# Substitutions in a minibinder against ribosomal protein uS10

The target, small ribosomal subunit protein uS10: MQNQRIRIRLKAFDHRLIDQATAEIVETAKRTGAQVRGPIPLPTRKERFTVLISPHVNKDARDQYEIRTHLRLVDIVEPTEKTVDALMRLDLAAGVDVQISLG

The starting 66-residue minibinder: GEEERAARRLLREIYAEARRHGVPDEEFLAMFRRVLEAGRGASPRRFLRKLQLMAVELRLRIARRQ

Computed backbone of the complex, before any changes:
């Protein structure tokens, strides 16, 4: 039997936004009768930047900043046309990047 | 940009698949119109994501025809 699966990867710098968006996706899928696998929190990506406090002060006196990218994976199993239509209508926060694939 | 080109390629692929499986042009256009309405004001990246959902919808409709 050919069962379709929608795999959704979410990325965001703000953990509150990604959790909110993930919950909206999960709730929407369940409401339309699809089964949901996940959400699975994938390892947070961390990037570090060094900013000099002052160009005229000791070079060893620096500020370090860290940017975290949060990742979530959601699988929607056996989606219906209602599921796809509902997902089409979702407006997720601008700070959340979504990648959708059919697996 | 690159997202716009990717969207055109994906749309062409969706249409080609629809034609291969006998999906009427009217049905394809109805699906695409919904994407345009849902994507009003969306960035090219967000619009591309809605086209990916259209591809999923097409695959579901094709499965139903069998």
């Amino acid at each position: 039997m050919q069962n379709q699966r929608i795999r959704i990867r979410l990325k965001a710098f703000d953990h509150r936004l990604i959790d909110q968006a993930t919950a909206e996706i999960v709730e929407t899928a369940k409401r339309t009768g699809a089964q949901v696998r996940g959400p699975i929190p994938l390892p947070t990506r961390k990037e570090r930047f060094t900013v000099l406090i002052s160009p005229h002060v000791n070079k060893d006196a620096r500020d370090q900043y860290e940017i975290r990218t949060h990742l979530r994976l959601v699988d929607i199993v056996e989606p219906t046309e209602k599921t796809v239509d509902a997902l089409m209508r979702l407006d997720l926060a601008a700070g959340v990047d979504v990648q959708i694939s059919l697996g | 940009g690159e997202e716009e080109r990717a969207a055109r390629r994906l749309l062409r692929e969706i249409y080609a698949e629809a034609r291969r499986h006998g999906v009427p042009d009217e049905e394809f256009l109805a699906m695409f119109r919904r994407v345009l309405e849902a994507g009003r004001g969306a960035s090219p990246r967000r619009f591309l994501r809605k086209l990916q959902l259209m591809a999923v919808e097409l695959r579901l409709r094709i499965a139903r025809r069998q």

The site on the target comprised a helix running from Glu81 to Arg89, a loop from Leu90 to Val96, and a strand from Val98 to Leu102, with Gln4, Ile6, Pro79 and Thr80 nearby. It offered nonpolar side chains, acidic groups and backbone available for hydrogen bonding. Every structure and binding outcome described here came from computation rather than experiment.

## Variant 1: p.Ile14Ser/p.Arg59Glu

The predicted binding of p.Ile14Ser/p.Arg59Glu was stronger than that of the starting design, which could not be placed reliably on the target. Binder Glu59, in helix 3, now rested against target Leu102, while Ser14, in binder helix 1, made no lasting contact. With no earlier pose to compare, neither substitution could be given the credit. Both entered the running best.

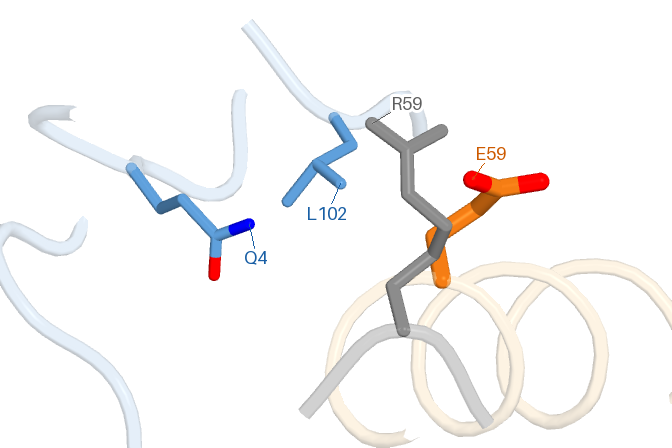
Close-up of p.Arg59Glu, with the old side chain in gray, the new one in orange, and target Gln4 and Leu102 in blue. Dashes in these pictures mark polar contacts in a single prediction; the text goes by what most predictions agree on, which may be fewer bonds.

## Variant 2: p.Ala38Ile/p.Glu57Asp

I'd call p.Ala38Ile/p.Glu57Asp a predicted winner for binding. In binder helix 2, Ala38 had touched target Met88, and the larger isoleucine reached Arg89 too, plausibly burying more surface. Binder Asp57, in helix 3, lay against target Val84 and near the like-charged Glu81, as the glutamate had.

Elsewhere, binder Lys50 gained a salt bridge to target Asp91, while binder Arg46 lost hydrogen bonds to the backbone of target Ala93 and Val96. Both substitutions were kept.

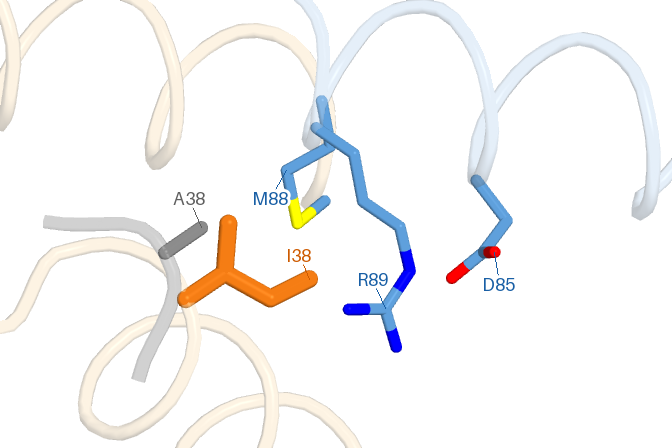
The p.Ala38Ile substitution beside target Asp85, Met88 and Arg89.

## Variant 3: p.Arg46Val/p.Arg64His

The p.Arg46Val/p.Arg64His variant was modelled as a looser binder than the running best. In binder helix 3, Arg46 had hydrogen-bonded to the backbone of target Leu92, and Arg64 had paired with target Glu81. Neither shorter replacement held a contact, and binder Lys50 lost its salt bridge. These polar losses probably explained the decline, and the pair was dropped.

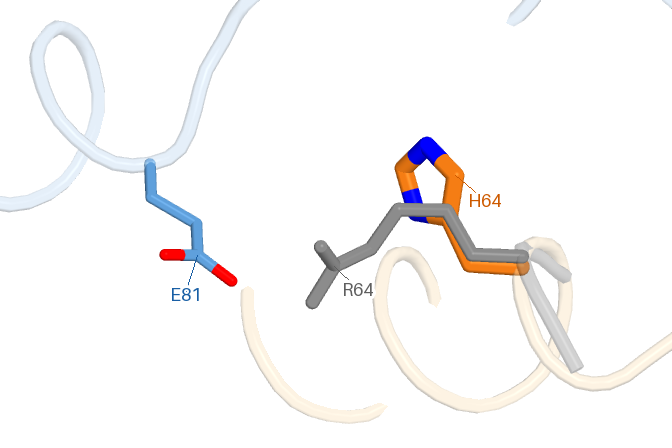
The p.Arg64His substitution beside target Glu81.

## Variant 4: p.Lys50Tyr/p.Leu60Gln

For p.Lys50Tyr/p.Leu60Gln, computed binding was far weaker than that of the running best. Binder Lys50 had engaged target Met88 and Asp91, and binder Leu60, further along helix 3, had rested on target Gln4 and Pro79. Removing a charge and making a nonpolar contact polar could each have hurt, but the variant had no reliable pose to inspect. It was discarded.

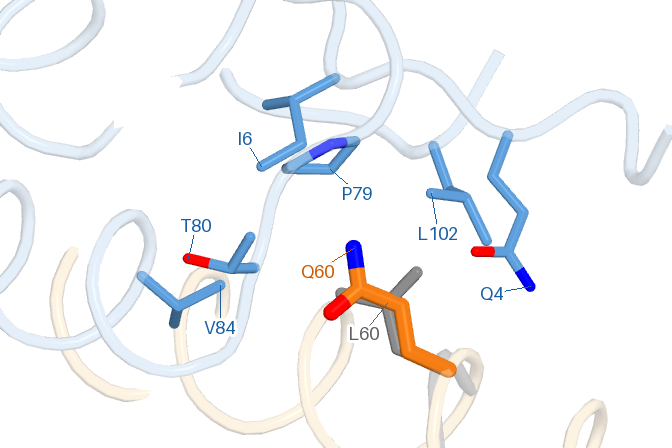
The p.Leu60Gln substitution laid onto the earlier design's pose, among target Gln4, Ile6, Pro79, Thr80, Val84 and Leu102.

## Variant 5: p.Lys50Phe/p.Glu59His

I'd call p.Lys50Phe/p.Glu59His a loser for predicted binding. Binder Phe50 only grazed target Met88, and its ring could supply neither lysine's hydrogen bond to that residue's backbone nor its salt bridge to target Asp91. Binder His59 still touched target Leu102. Binder Gln52 gained a hold on target Ile100, but helix 2 of the binder lost some packing on target Met88 and Arg89, suggesting a poorer fit there. The running best stood.

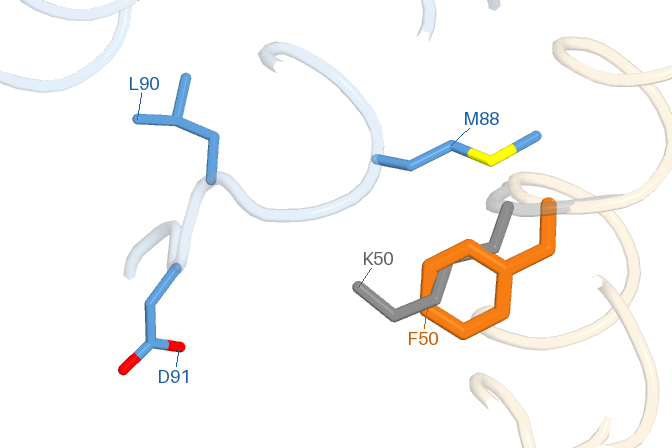
The p.Lys50Phe substitution beside target Met88, Leu90 and Asp91.

## Variant 6: p.Arg49Ile/p.Leu60Met

The p.Arg49Ile/p.Leu60Met variant was predicted to bind more tightly than the running best. Binder Ile49, in helix 3, took over arginine's contact with target Val98, a suitably nonpolar partner. Binder Met60 retained leucine's contacts with target Gln4 and Pro79 and added Thr80, Val84 and Leu102, so its long, flexible chain seemed to fill this patch better. Binder Gln52 also gained a hydrogen bond to the backbone of target Ile100, although binder Arg61 lost a salt bridge to target Glu81. Both substitutions were carried forward.

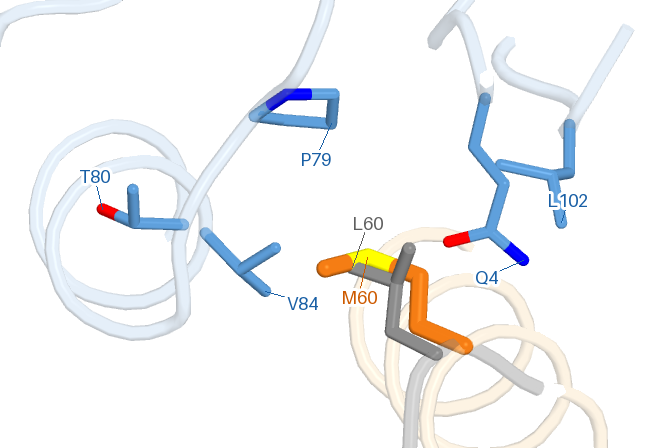
The p.Leu60Met substitution among target Gln4, Pro79, Thr80, Val84 and Leu102.

## Variant 7: p.Glu59Ala/p.Met60Ile

The modelled binding of p.Glu59Ala/p.Met60Ile was weaker than that of the running best. Binder position 59 only brushed target Gln4 and Leu102, before and after. Binder Ile60 kept just target Pro79, suggesting that a shorter, β-branched chain could not span the patch. Binder Lys50 lost its salt bridge and Gln52 its hydrogen bond, while binder Arg45 gained links to target Asp97 and Val98. Neither substitution was kept.

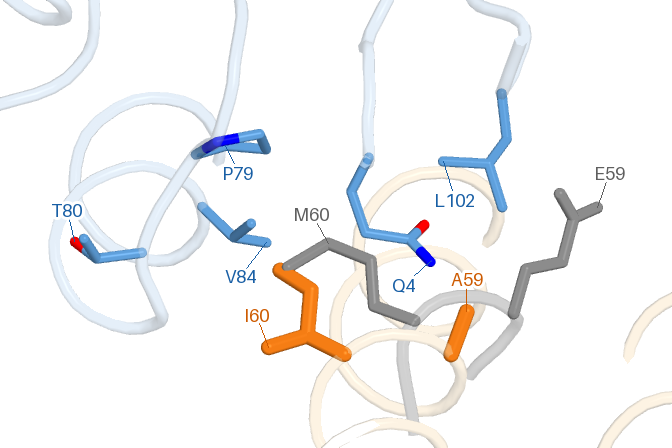
The p.Glu59Ala/p.Met60Ile pair among target Gln4, Pro79, Thr80, Val84 and Leu102.

## Variant 8: p.Phe32Tyr/p.Arg46Gln

I'd count p.Phe32Tyr/p.Arg46Gln a predicted loser for binding. Position 32, in binder helix 2, had no stable target contact with either ring. Binder Arg46 had leaned on target Asp91 and bonded to the Leu92 backbone, whereas Gln46 scarcely reached either. That loss may have mattered, but an effect of Tyr32 within the binder could not be excluded. The pair was set aside.

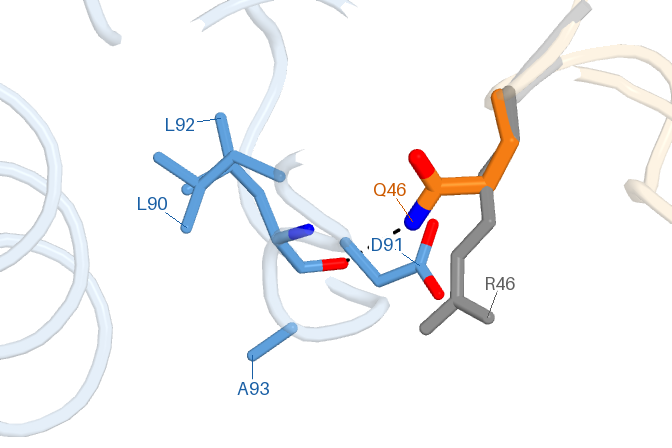
The p.Arg46Gln substitution beside target Leu90, Asp91, Leu92 and Ala93.

## Variant 9: p.Arg46Gln/p.Asp57Glu

The p.Arg46Gln/p.Asp57Glu variant was computed to be a tighter binder than the running best. This time binder Gln46 replaced arginine's backbone bond with a hydrogen bond to target Asp91. The restored binder Glu57 pressed against target Glu81, which aspartate had only skimmed, and binder Arg61 regained its salt bridge there, perhaps offsetting the repulsion between the acids.

Both substitutions were adopted. The same glutamine had now appeared in opposite outcomes, a warning against judging one substitution from a pair.

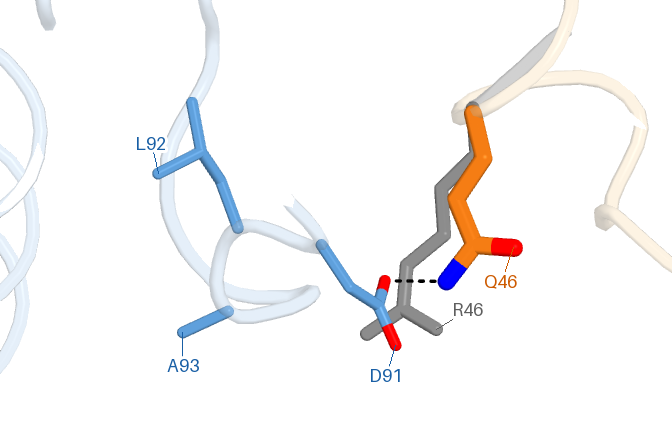
The p.Arg46Gln substitution beside target Asp91, Leu92 and Ala93.

## Variant 10: p.Glu59Arg/p.Met60Ile

For p.Glu59Arg/p.Met60Ile, predicted binding was far weaker than that of the running best. Binder Arg59 still touched target Leu102, but binder Ile60 again kept only target Pro79. Binder Arg45 also left the backbone of target Leu92, Ala93 and Val96 for Asp97 and Val98. Losing both the methionine packing and this grip on the loop may have made the drop so large. The variant was rejected.

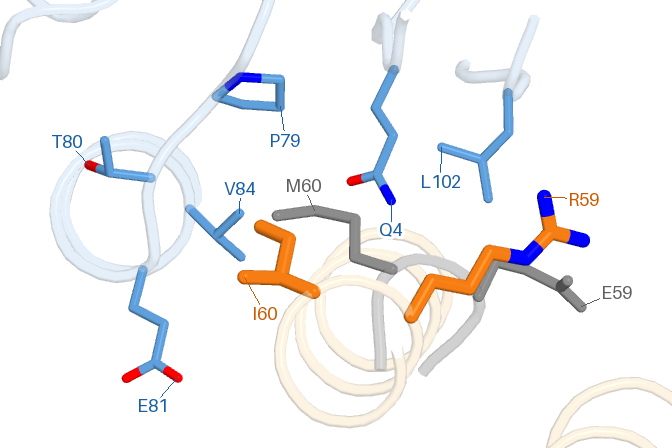
The p.Glu59Arg/p.Met60Ile pair among target Gln4, Pro79, Thr80, Glu81, Val84 and Leu102.

## Variant 11: p.Gln46Arg/p.Gln52Thr

I'd call p.Gln46Arg/p.Gln52Thr a heavy loser for modelled binding. Thr52, in binder helix 3, appeared too short to keep glutamine's bond to the backbone of target Ile100. Binder Arg46 gave up the bond to target Asp91 for the backbone of Ala93 and Val96, while binder Arg45 lost its loop bonds and paired with target Asp97. The adjacent arginines may have competed for the same backbone. Neither substitution was retained.

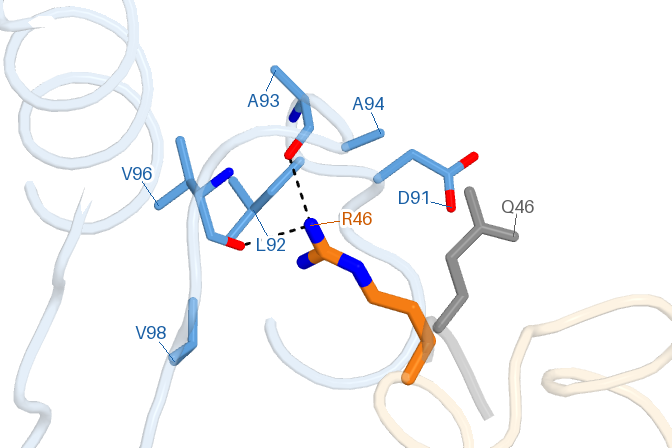
The p.Gln46Arg substitution beside target Asp91, Leu92, Ala93, Ala94, Val96 and Val98.

## Variant 12: p.Pro24Ser/p.Arg64Ala

The p.Pro24Ser/p.Arg64Ala variant was expected to bind about as tightly as the running best, which stayed in place. Position 24 lay in a binder loop, and binder Arg64 no longer held its earlier salt bridge. Neither position engaged the target consistently before or after, which probably explained the tolerance.

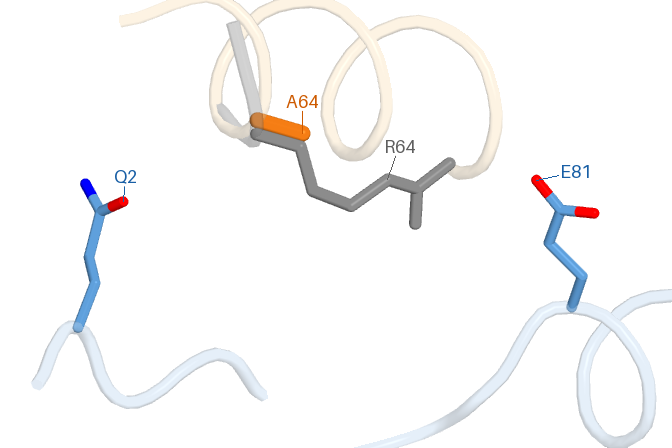
The p.Arg64Ala substitution with target Gln2 and Glu81.

## Variant 13: p.Lys50Glu/p.Glu57His

The computed binding of p.Lys50Glu/p.Glu57His was weaker than that of the running best. Binder Glu50 still lay against target Met88 but could not donate lysine's hydrogen bonds to the Met88 and Leu90 backbone. Its negative charge may also have suited the neighborhood of target Asp91 poorly. New hydrogen bonds from binder His57 to target Glu81 and from binder Gln46 to target Leu90 apparently did not compensate, and the pair was dropped.

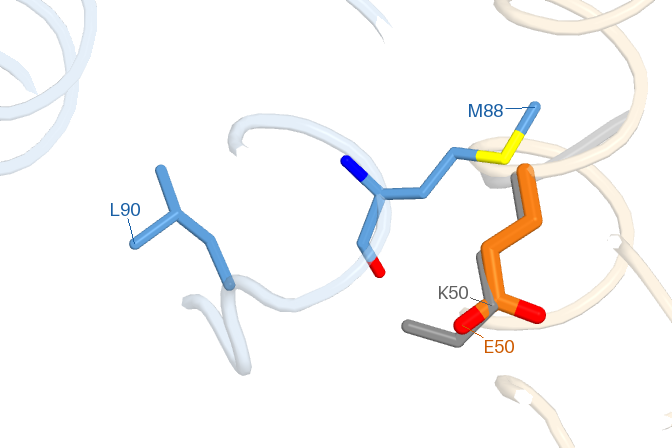
The p.Lys50Glu substitution beside target Met88 and Leu90.

## Variant 14: p.Met60Val/p.Arg61His

I'd mark p.Met60Val/p.Arg61His a predicted loser for binding. Of methionine's partners, the small binder Val60 kept only target Leu102. Binder His61 lost arginine's salt bridge to target Glu81, and binder Val56 slipped off target Ile100. Lost packing and lost charge pairing were both plausible causes. The running best was unchanged.

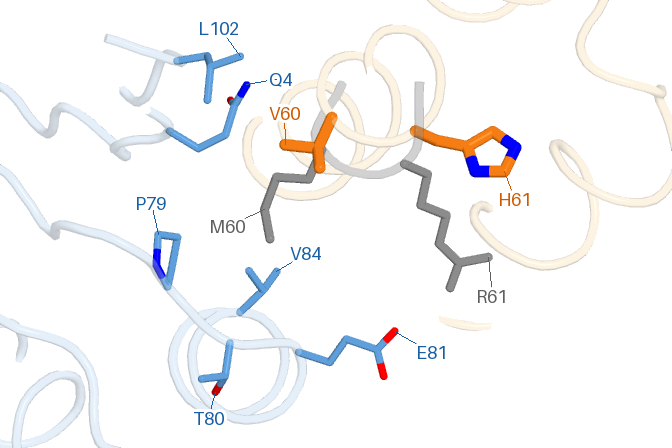
The p.Met60Val/p.Arg61His pair among target Gln4, Pro79, Thr80, Glu81, Val84 and Leu102.

## Variant 15: p.Ile38Ala/p.Lys50Tyr

The p.Ile38Ala/p.Lys50Tyr variant was modelled as a far looser binder than the running best. Binder Ala38 touched target Met88 but no longer reached Arg89. Binder Tyr50 kept the packing on target Met88 and the backbone bond to Leu90, but lost the one to Met88. Disturbing two contacts around the same residue may have compounded the cost, though these modest changes did not fully explain its size. Both substitutions were discarded.

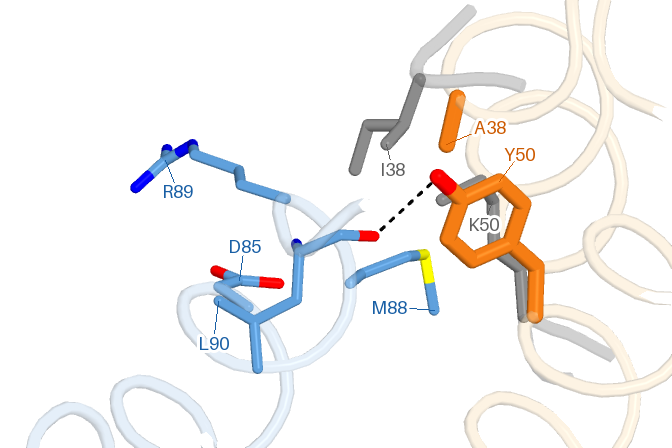
The p.Ile38Ala/p.Lys50Tyr pair beside target Asp85, Met88, Arg89 and Leu90.

## Variant 16: p.Lys50Ile/p.Arg64His

For p.Lys50Ile/p.Arg64His, predicted binding was on par with that of the running best. Binder position 64 remained unengaged. Binder Ile50 lost lysine's backbone bonds but stayed against target Met88, which binder Val35 ceased to touch. Binder Gln46 picked up the backbone of target Leu90. Lysine's bonds thus seemed dispensable here, given an uncharged aliphatic replacement. The running best was retained.

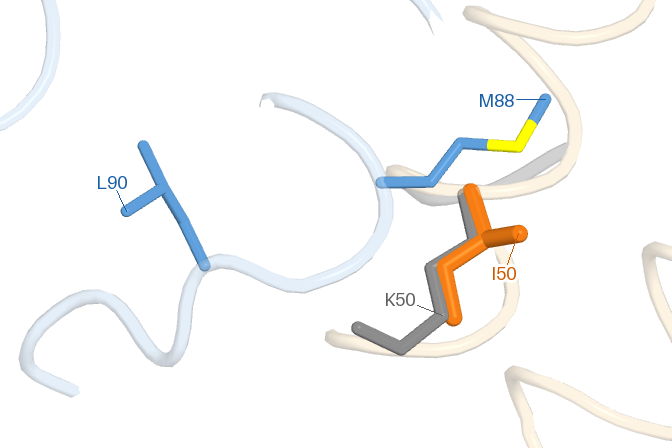
The p.Lys50Ile substitution beside target Met88 and Leu90.

## Variant 17: p.Gln46His/p.Gln52Ser

I'd call p.Gln46His/p.Gln52Ser a loser for computed binding. Binder His46 bonded to the backbone of target Leu92 in place of Asp91, and binder Arg45 lost its loop bonds. Binder Ser52, like threonine earlier, hardly reached target Ile100. As in variant 11, the loop and strand contacts suffered together, so their costs could not be separated. The pair was not kept.

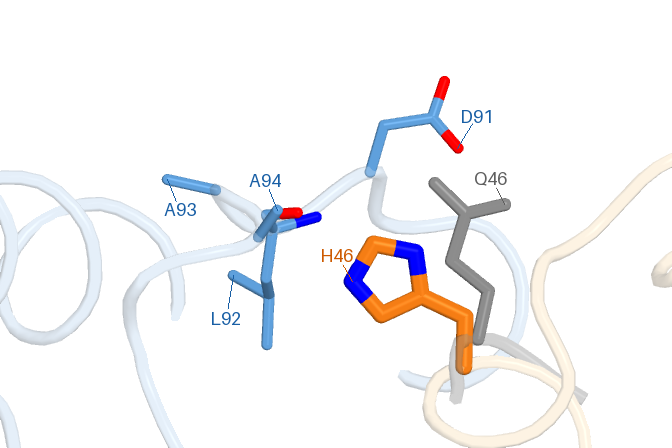
The p.Gln46His substitution beside target Asp91, Leu92, Ala93 and Ala94.

## The final design and what the target wanted

Variant 9 was the overall best, with a confidently modelled interface and far stronger predicted binding than the start. It carried p.Ile14Ser/p.Ala38Ile/p.Arg46Gln/p.Arg49Ile/p.Arg59Glu/p.Leu60Met, position 57 having returned to glutamate.

Its sequence: GEEERAARRLLRESYAEARRHGVPDEEFLAMFRRVLEIGRGASPRQFLIKLQLMAVELEMRIARRQ

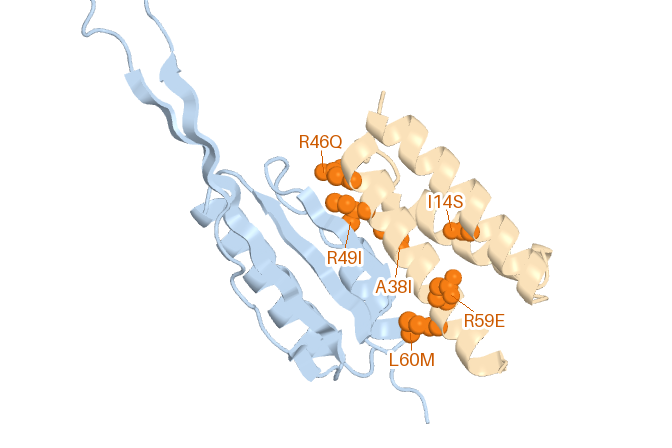
The whole final complex, with the target in pale blue, the binder in pale orange, and side chains that differ from the start as orange spheres.

The predictions favored a nonpolar face along binder helix 3. Ile49 met target Val98, Leu53 lay on target Val84, Leu87, Met88 and Ile100, and Val56 covered target Ile6 and Ile100 through Leu102. A long, flexible Met60 spanned the patch between target Pro79 and Leu102. From binder helix 2, the aliphatic Val35 and Ile38 added packing on target Met88.

Around that face, the predictions favored long hydrogen-bond donors on the binder: Arg45 and Lys50 for the backbone in and beside the target loop, Gln46 for target Asp91, and Gln52 for the backbone of target Ile100. Binder Arg61 supplied a positive charge for target Glu81, alongside binder Glu57.

They disfavored variants with β-branched or polar residues at binder position 60, short side chains at 52, or aromatic or acidic ones at 50, as well as those that drew Arg45 off the target loop. Binder positions 24 and 64 tolerated change in the final design, as did 50 when given isoleucine. Because substitutions always came in pairs, each single-position preference remained an inference.